The target was a DUF4065 domain-containing protein from Chitinophaga.

Target sequence: MSLKLSSQMVTEVEICDFSDYIIYFLNAQGVIITPLKLQKVLYYSQAWHLVFFEKHSLFNEAPEAWVNGPVYRTIYNKYSKNWFKNNPLTPVLPEGVTFFDRLNEILEVLQLEEDQQACVDAVLMKYGFMEQEKLVYLTHAELPWNEARKGLGILQRSDKKISLETMYSYYKSRTENNG

Starting binder sequence: MSEEDEEILELFQKKLKKLKKMYKKAKKAGDKKTAKKLLKEYKLIKKIMKFFIKLVLEDDDEED

Structure prediction before any mutation:
Amino acid sequence: MSLKLSSQMVTEVEICDFSDYIIYFLNAQGVIITPLKLQKVLYYSQAWHLVFFEKHSLFNEAPEAWVNGPVYRTIYNKYSKNWFKNNPLTPVLPEGVTFFDRLNEILEVLQLEEDQQACVDAVLMKYGFMEQEKLVYLTHAELPWNEARKGLGILQRSDKKISLETMYSYYKSRTENNG
Amino acid sequence: MSEEDEEILELFQKKLKKLKKMYKKAKKAGDKKTAKKLLKEYKLIKKIMKFFIKLVLEDDDEED
Repeated sequence: MSLKLSSQMVTEVEICDFSDYIIYFLNAQGVIITPLKLQKVLYYSQAWHLVFFEKHSLFNEAPEAWVNGPVYRTIYNKYSKNWFKNNPLTPVLPEGVTFFDRLNEILEVLQLEEDQQACVDAVLMKYGFMEQEKLVYLTHAELPWNEARKGLGILQRSDKKISLETMYSYYKSRTENNG
Repeated sequence: MSEEDEEILELFQKKLKKLKKMYKKAKKAGDKKTAKKLLKEYKLIKKIMKFFIKLVLEDDDEED
């Protein structure tokens, strides 16, 4: 099946609003999500959005190349109290309110185009169901994180930005093999 | 393709099949509002599945 590029309008969202979407989406599926896993799912959502929407970003922030893979500073700061223990992010809902109710409210805030919603939902289904250790392994094996880590020790802390251009070109090239 | 990916694909296929049946029933009953809602959901799930398949095929390109 050939990849179709779309030149339709693309909505850019706030990273905090989209992180809420991920949290509620996975909780609605009965899937445990932690701060570490949230970071990786955010990363792959951006990466594949860049590929499928002609380099248009889903949200306006570059990730940092941390020891355990890409991290968005804004989201780290938001969940910094949870980070050390990596406890599950499980929202408490009012009586009679479902995760799907909240998900619909979040979608009204995001205003994603239909193709954007389909793309991010597919990413969440693919990557959100993976164990966090596999997600860390994948980012460690891939060029964008490794490029930003060049010259650093395995355990050396770094806040160097991962290049969105490298993310685009790396994941794009993987979809174009065997063309 | 992992066993988990295959299970997710089966869930998409089951959902599409169910939506198609419900859509036909709503159309036959003249329930235009329900039929329109079901068609919209069917098209969305179909798009999600297409993106998901692209993601799953990419996983087979594990580097050496």

The structures and binding effects here are all computed predictions, so experiments might show something different.

The first step made Lys54Ser and Leu55Phe on the binder, and predicted affinity decreased relative to the starting design, which remained the current lead. In the binder's second helix, Ser54 still met target Phe52, while Phe55 kept leucine's target partners: Trp48, Phe52, Ala122, Val123 and Lys126. The larger ring may have fitted this mostly nonpolar patch less comfortably, but the contacts alone did not explain the loss.

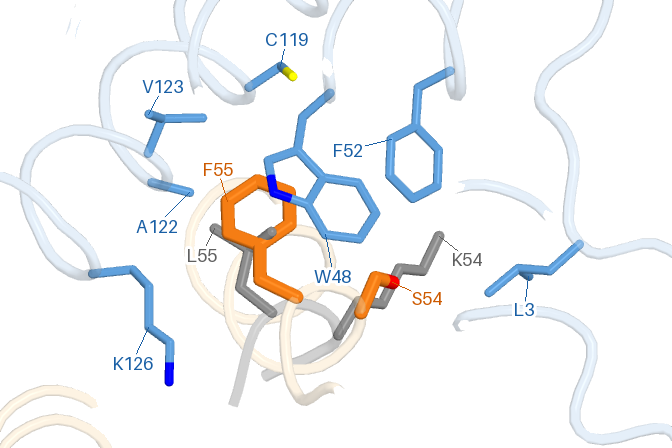
Lys54Ser and Leu55Phe, with old side chains in gray, new ones in orange, and target residues including Trp48, Phe52 and Val123 in blue. These views use one predicted model apiece and draw its polar contacts as dashes; a bond that most other predictions lack is treated as absent in the text.

The Asp61Leu and Glu62Tyr variant of the binder kept its predicted affinity. Both positions lay in the tail after the second helix. Asp61 had only grazed target Arg174, and neither replacement found a lasting partner for its added nonpolar surface. The edits were not kept.

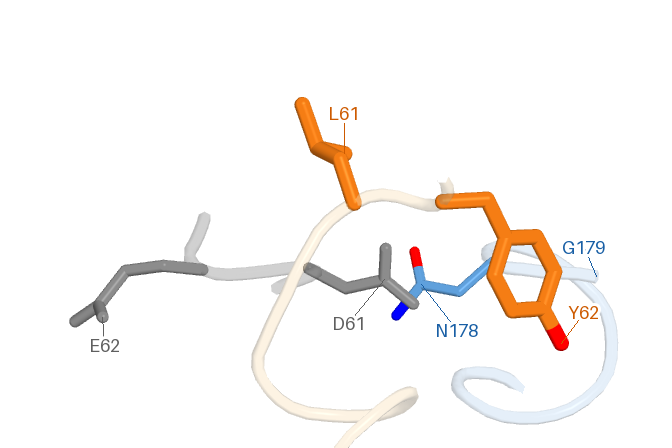
Asp61Leu and Glu62Tyr with target Asn178 and Gly179, the old binder overlaid on the new pose.

For the Glu62Gln and Glu63Asn variant, computed affinity held steady. Trading these tail acids for neutral amides let Gln62 brush target Leu138, Glu142 and Arg174, while position 63 stayed unengaged. Charge here seemed to matter little, and the current lead stood.

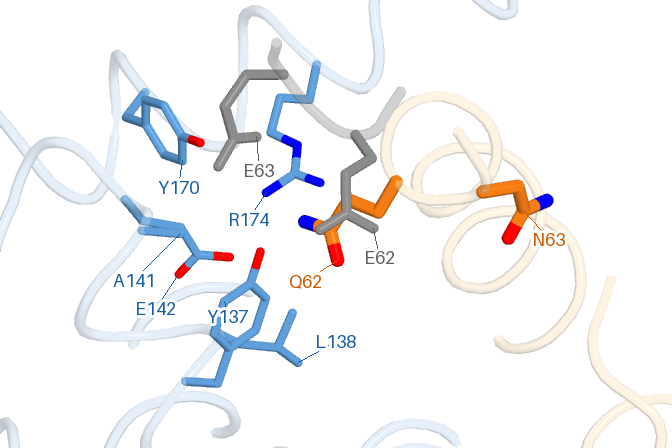
Glu62Gln and Glu63Asn with target Leu138, Glu142 and Arg174.

With Ile48Val and Phe52Tyr, binding to the target was predicted to be better. In the second helix, Val48 was a carbon smaller than isoleucine but still lay against target Ala118, Asp121 and Ala122. Tyr52 added a hydroxyl while keeping its ring on target Met125 and Lys126. With the partners unchanged, the gain may have come from an easier fit or a more polar ring edge, though neither edit was tested alone. Both entered the current lead.

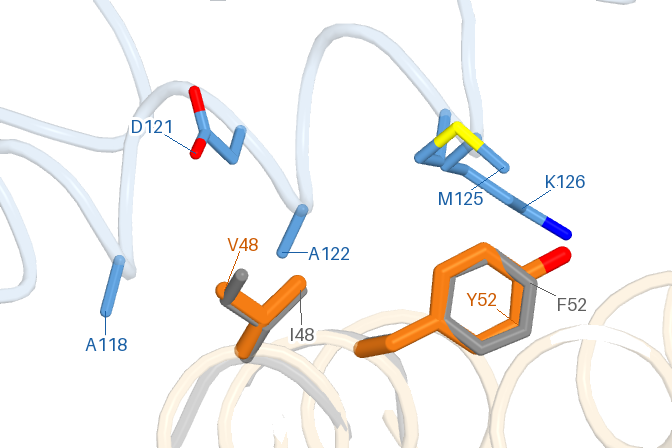
Ile48Val and Phe52Tyr with target Ala118, Asp121, Ala122, Met125 and Lys126.

The Leu44Glu and Lys47Ala variant's modelled affinity sank below that of the current lead. Binder Leu44 had rested on target Ala118, a contact glutamate gave up. Binder Lys47 had formed salt bridges with target Glu114 and Asp115, whereas alanine merely skimmed Ala118. Removing a positive charge and adding a negative one near this acidic patch probably hurt, and the pair was dropped.

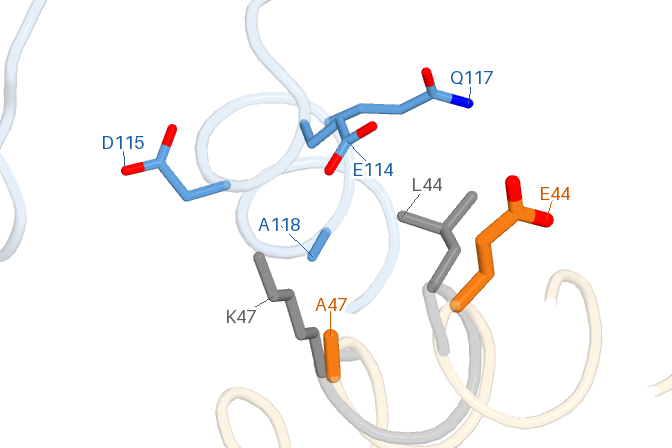
Leu44Glu and Lys47Ala with target Glu114, Asp115 and Ala118.

The next step made Glu4Gln and Lys54Glu, and predicted affinity roughly matched the current lead's. In the binder's first helix, Glu4 had lacked a stable partner, but glutamine lay against target Phe129 and hydrogen-bonded to its backbone. Position 54 stayed on target Phe52 despite the charge reversal. The new contacts brought no net benefit, and neither edit was retained.

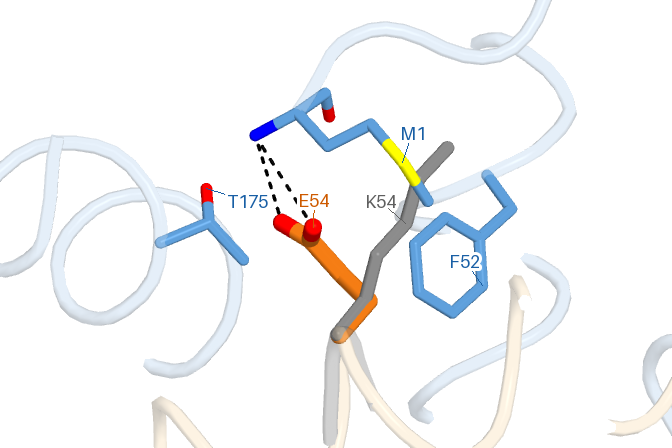
Lys54Glu with target Met1, Phe52 and Thr175.

The Asp5Trp and Phe51Asn variant kept its computed affinity. Tryptophan forfeited binder Asp5's salt bridge to target Lys126 and found nothing in its place. Binder Phe51 had covered target Phe52, Ala118 and Cys119; asparagine stayed on Phe52 and hydrogen-bonded to the backbone of Ala118. Binder Leu55 also traded its packing against Lys126 for a backbone hydrogen bond. These new bonds may have offset the losses, but the current lead was unchanged.

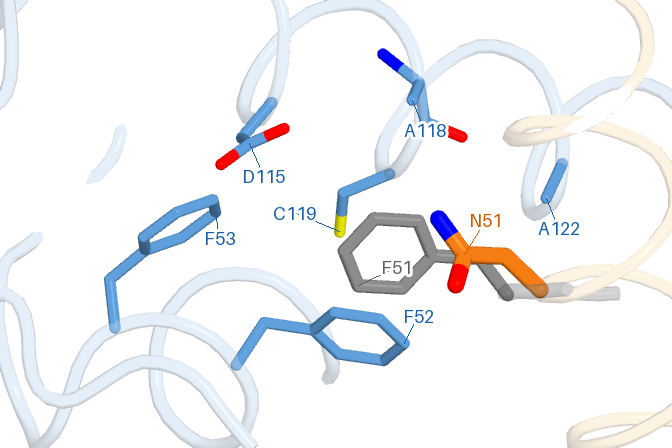
Phe51Asn with target Phe52, Ala118 and Cys119.

For the Phe51Gln and Lys54Leu variant, predicted affinity declined sharply. Gln51 made only glancing contact with the patch the ring had covered, without the hydrogen bond seen for the shorter asparagine. Leu54 lost lysine's contact with target Phe52. Loosening both neighbors of that aromatic residue at once plausibly explained the size of the drop, and the edits were discarded.

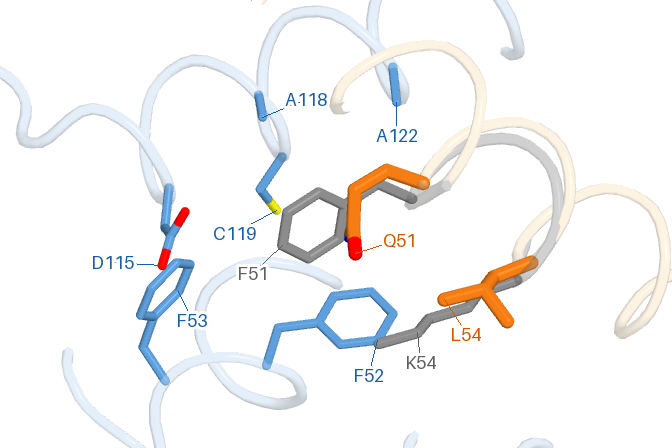
Phe51Gln and Lys54Leu with target Phe52, Ala118, Cys119 and Ala122.

With Tyr52Arg and Leu55Ile, binding was expected to be far poorer. Binder Tyr52 had lain on target Met125 and Lys126, and Leu55 in the patch around target Trp48 and Val123. The variant could not be placed reliably, so its contacts were unknown. Losing the ring or introducing a side chain that branches next to the helix backbone could have disturbed the fit. Neither edit was kept.

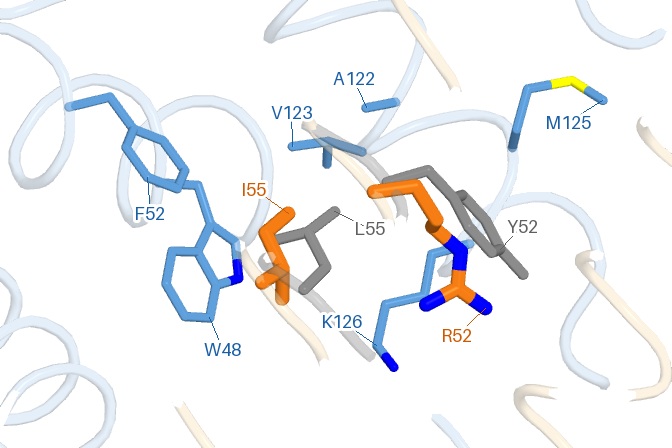
Tyr52Arg and Leu55Ile with target Trp48, Val123, Met125 and Lys126.

The Lys47Arg and Val48Met variant's modelled affinity fell far below the current lead's. Arginine preserved the positive charge and the salt bridge to target Asp115, but lost Glu114. Methionine reached target Ala118 and Asp121 but, unlike valine, missed Ala122. Although both swaps looked chemically mild, longer side chains apparently suited this stretch poorly, and they were set aside.

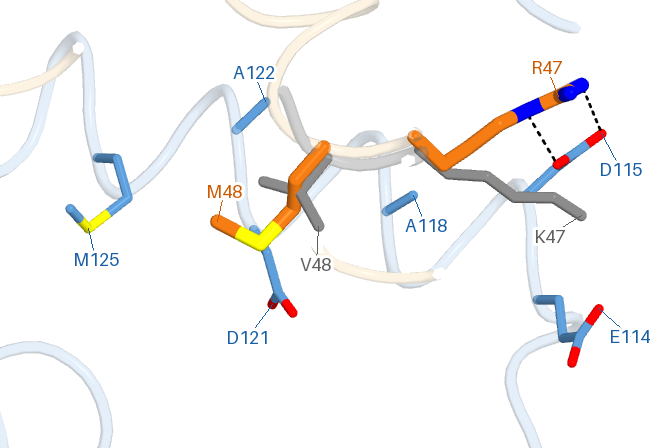
Lys47Arg and Val48Met with target Glu114, Asp115, Ala118 and Ala122.

The following step made Glu4Leu and Glu58Ala, and predicted affinity increased relative to the current lead. Where Glu4 had been unengaged, leucine settled onto target Phe129 and Met130, both good nonpolar partners. At the end of the second helix, Ala58 kept glutamate's contacts with target Trp48 and Arg174, gave up Thr175 and gained a backbone hydrogen bond to Arg174. Extra hydrophobic burial or the removal of charges from the interface could have helped. Both edits were carried forward.

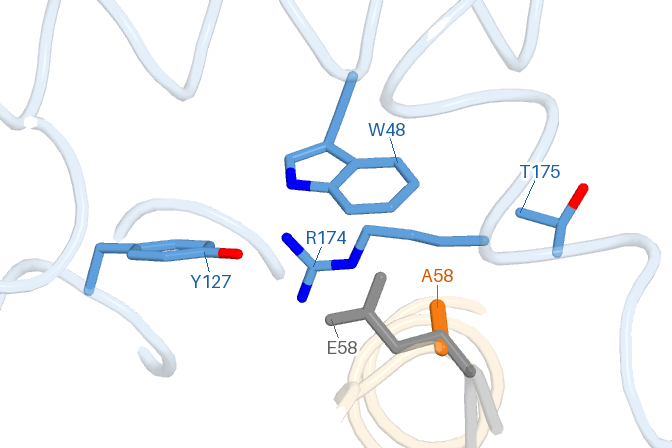
Glu58Ala with target Trp48, Tyr127, Arg174 and Thr175.

The Phe51Leu and Tyr52Arg variant lost predicted affinity. Leu51 held on to target Ala118 but no longer reached Phe52 or Cys119. Arg52 kept tyrosine's partners and added a hydrogen bond to the backbone of target Met125. Elsewhere, the salt bridges from binder Asp5 to target Lys126 and from binder Lys47 to target Glu114 disappeared. The new bond seemingly could not cover these losses, and the current lead stayed.

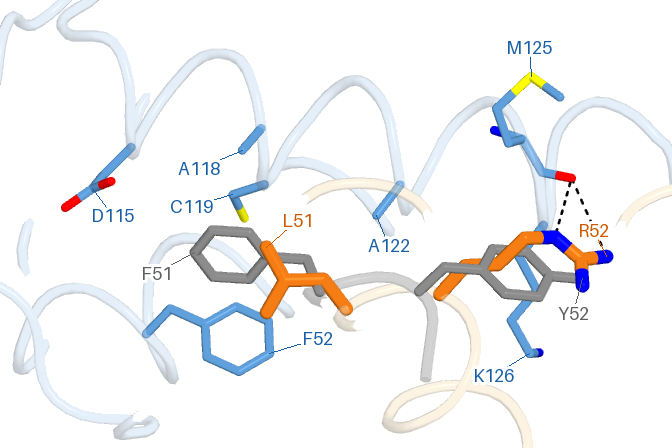
Phe51Leu and Tyr52Arg with target Phe52, Ala118, Met125 and Lys126.

For the Val48Pro and Tyr52Leu variant, computed affinity declined steeply. Both positions kept their partners, and Pro48 even added target Met125, but the binder shifted. Its Leu4 left target Phe129, which its Leu11 and Phe12 now met, and its Leu44 left target Ala118. Proline cannot donate the backbone hydrogen bond a helix needs, so it may have distorted the second helix, though the lost ring could also have mattered. The pair was dropped.

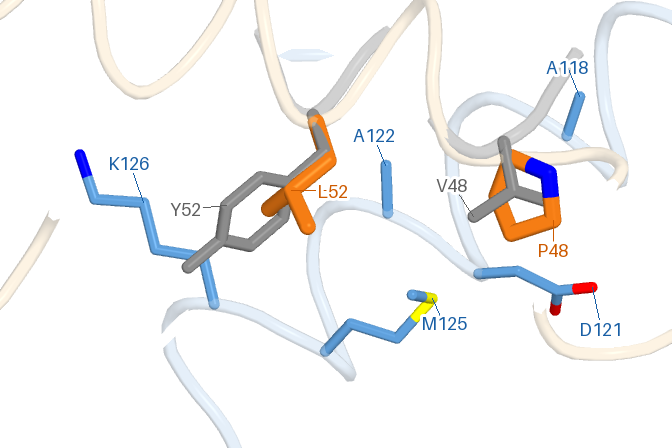
Val48Pro and Tyr52Leu with target Ala118, Asp121, Ala122 and Met125.

With Ala58Leu and Asp60His, binding was predicted to be comparable to the current lead's. Leu58 added contact with target Thr175, and His60 in the tail leaned on target Arg174, which aspartate had only brushed. However, Arg174 lost its hydrogen bond with binder position 58 and its salt bridge with binder Asp59. The exchange of polar bonds for packing looked even, and it was not adopted.

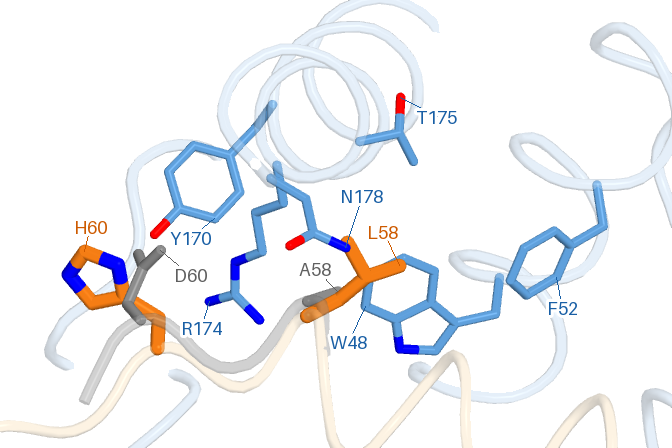
Ala58Leu and Asp60His with target Trp48, Arg174 and Thr175.

The Asp5Glu and Ala58Gln variant's modelled affinity stayed about level with the current lead's. The longer acid at position 5 preserved the salt bridge to target Lys126. Gln58, like alanine, met target Trp48 and Arg174 and hydrogen-bonded to the latter, while binder Ile8 slipped off target Met125. Largely similar contacts fitted the similar outcome, and the edits were left out.

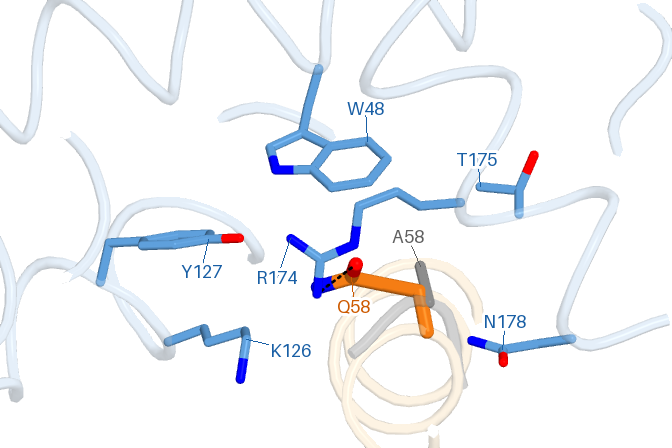
Ala58Gln with target Trp48, Arg174 and Thr175.

Another step made Ala58Lys and Asp64His, and predicted affinity roughly matched the current lead's. Lys58 left target Trp48 and Arg174 for a backbone hydrogen bond to Asn178, while position 64 remained free. Binder Val56 also bonded to Asn178 and binder Leu57 picked up Arg174, perhaps compensating, although binder Asp59 lost its salt bridge to target Lys126. Neither edit was kept.

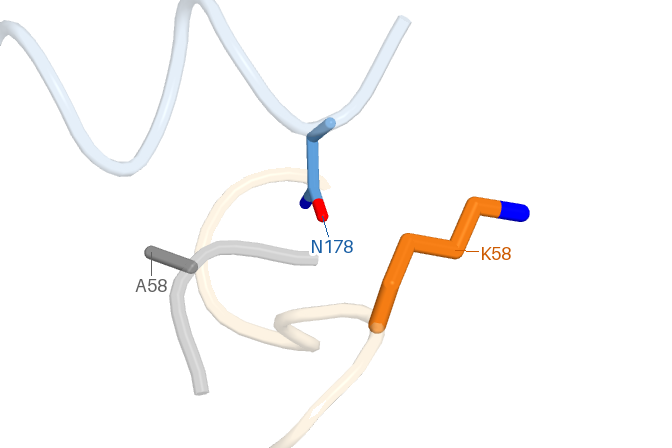
Ala58Lys with target Asn178, the old binder overlaid on the new pose.

The best design overall carried Glu4Leu, Ile48Val, Phe52Tyr and Glu58Ala. It was predicted to bind far better than the starting design, with a confidently modelled interface.

Final binder sequence: MSELDEEILELFQKKLKKLKKMYKKAKKAGDKKTAKKLLKEYKLIKKVMKFYIKLVLADDDEED

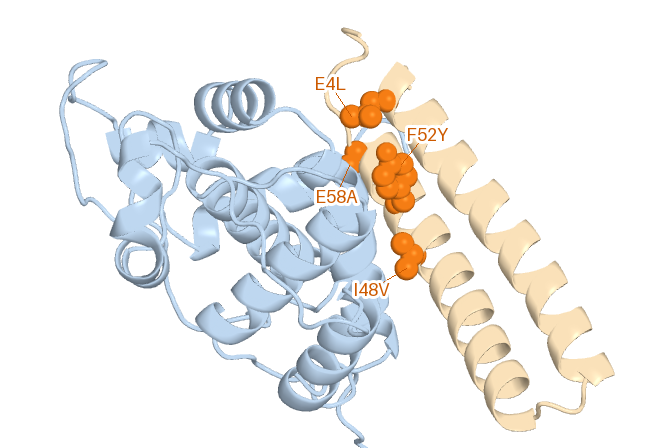
The whole final complex, with the target in pale blue, the binder in pale orange and the side chains that differ from the start as orange spheres.

For this target, the predictions favored a closely fitted, mostly nonpolar face on the binder's second helix. That meant compact Val48 against target Ala118 and Ala122, Phe51 against target Phe52 and Cys119, Tyr52 across target Met125 and Lys126, and Leu55 beside target Trp48 and Val123. A hydrogen-bonding asparagine was also tolerated at position 51 in one pairing.

Around that core, they favored binder Leu44 on target Ala118, Lys47 bridging target Glu114 and Asp115, and nonpolar Leu4 on target Phe129 and Met130. Binder position 58 accepted alanine, leucine, glutamine or lysine about equally. Binder Asp5 and Asp59 supplied salt bridges to target Lys126, though each bridge was lost in a variant without net cost, and edits at positions 60 to 64 made little difference.

The predictions argued against proline or methionine at binder position 48, giving up the ring at 52, reshaping Leu55, loosening 51 and 54 together, and weakening the charge pairing at 47. Because every edit came with a partner, each of these preferences remained an inference from pairs.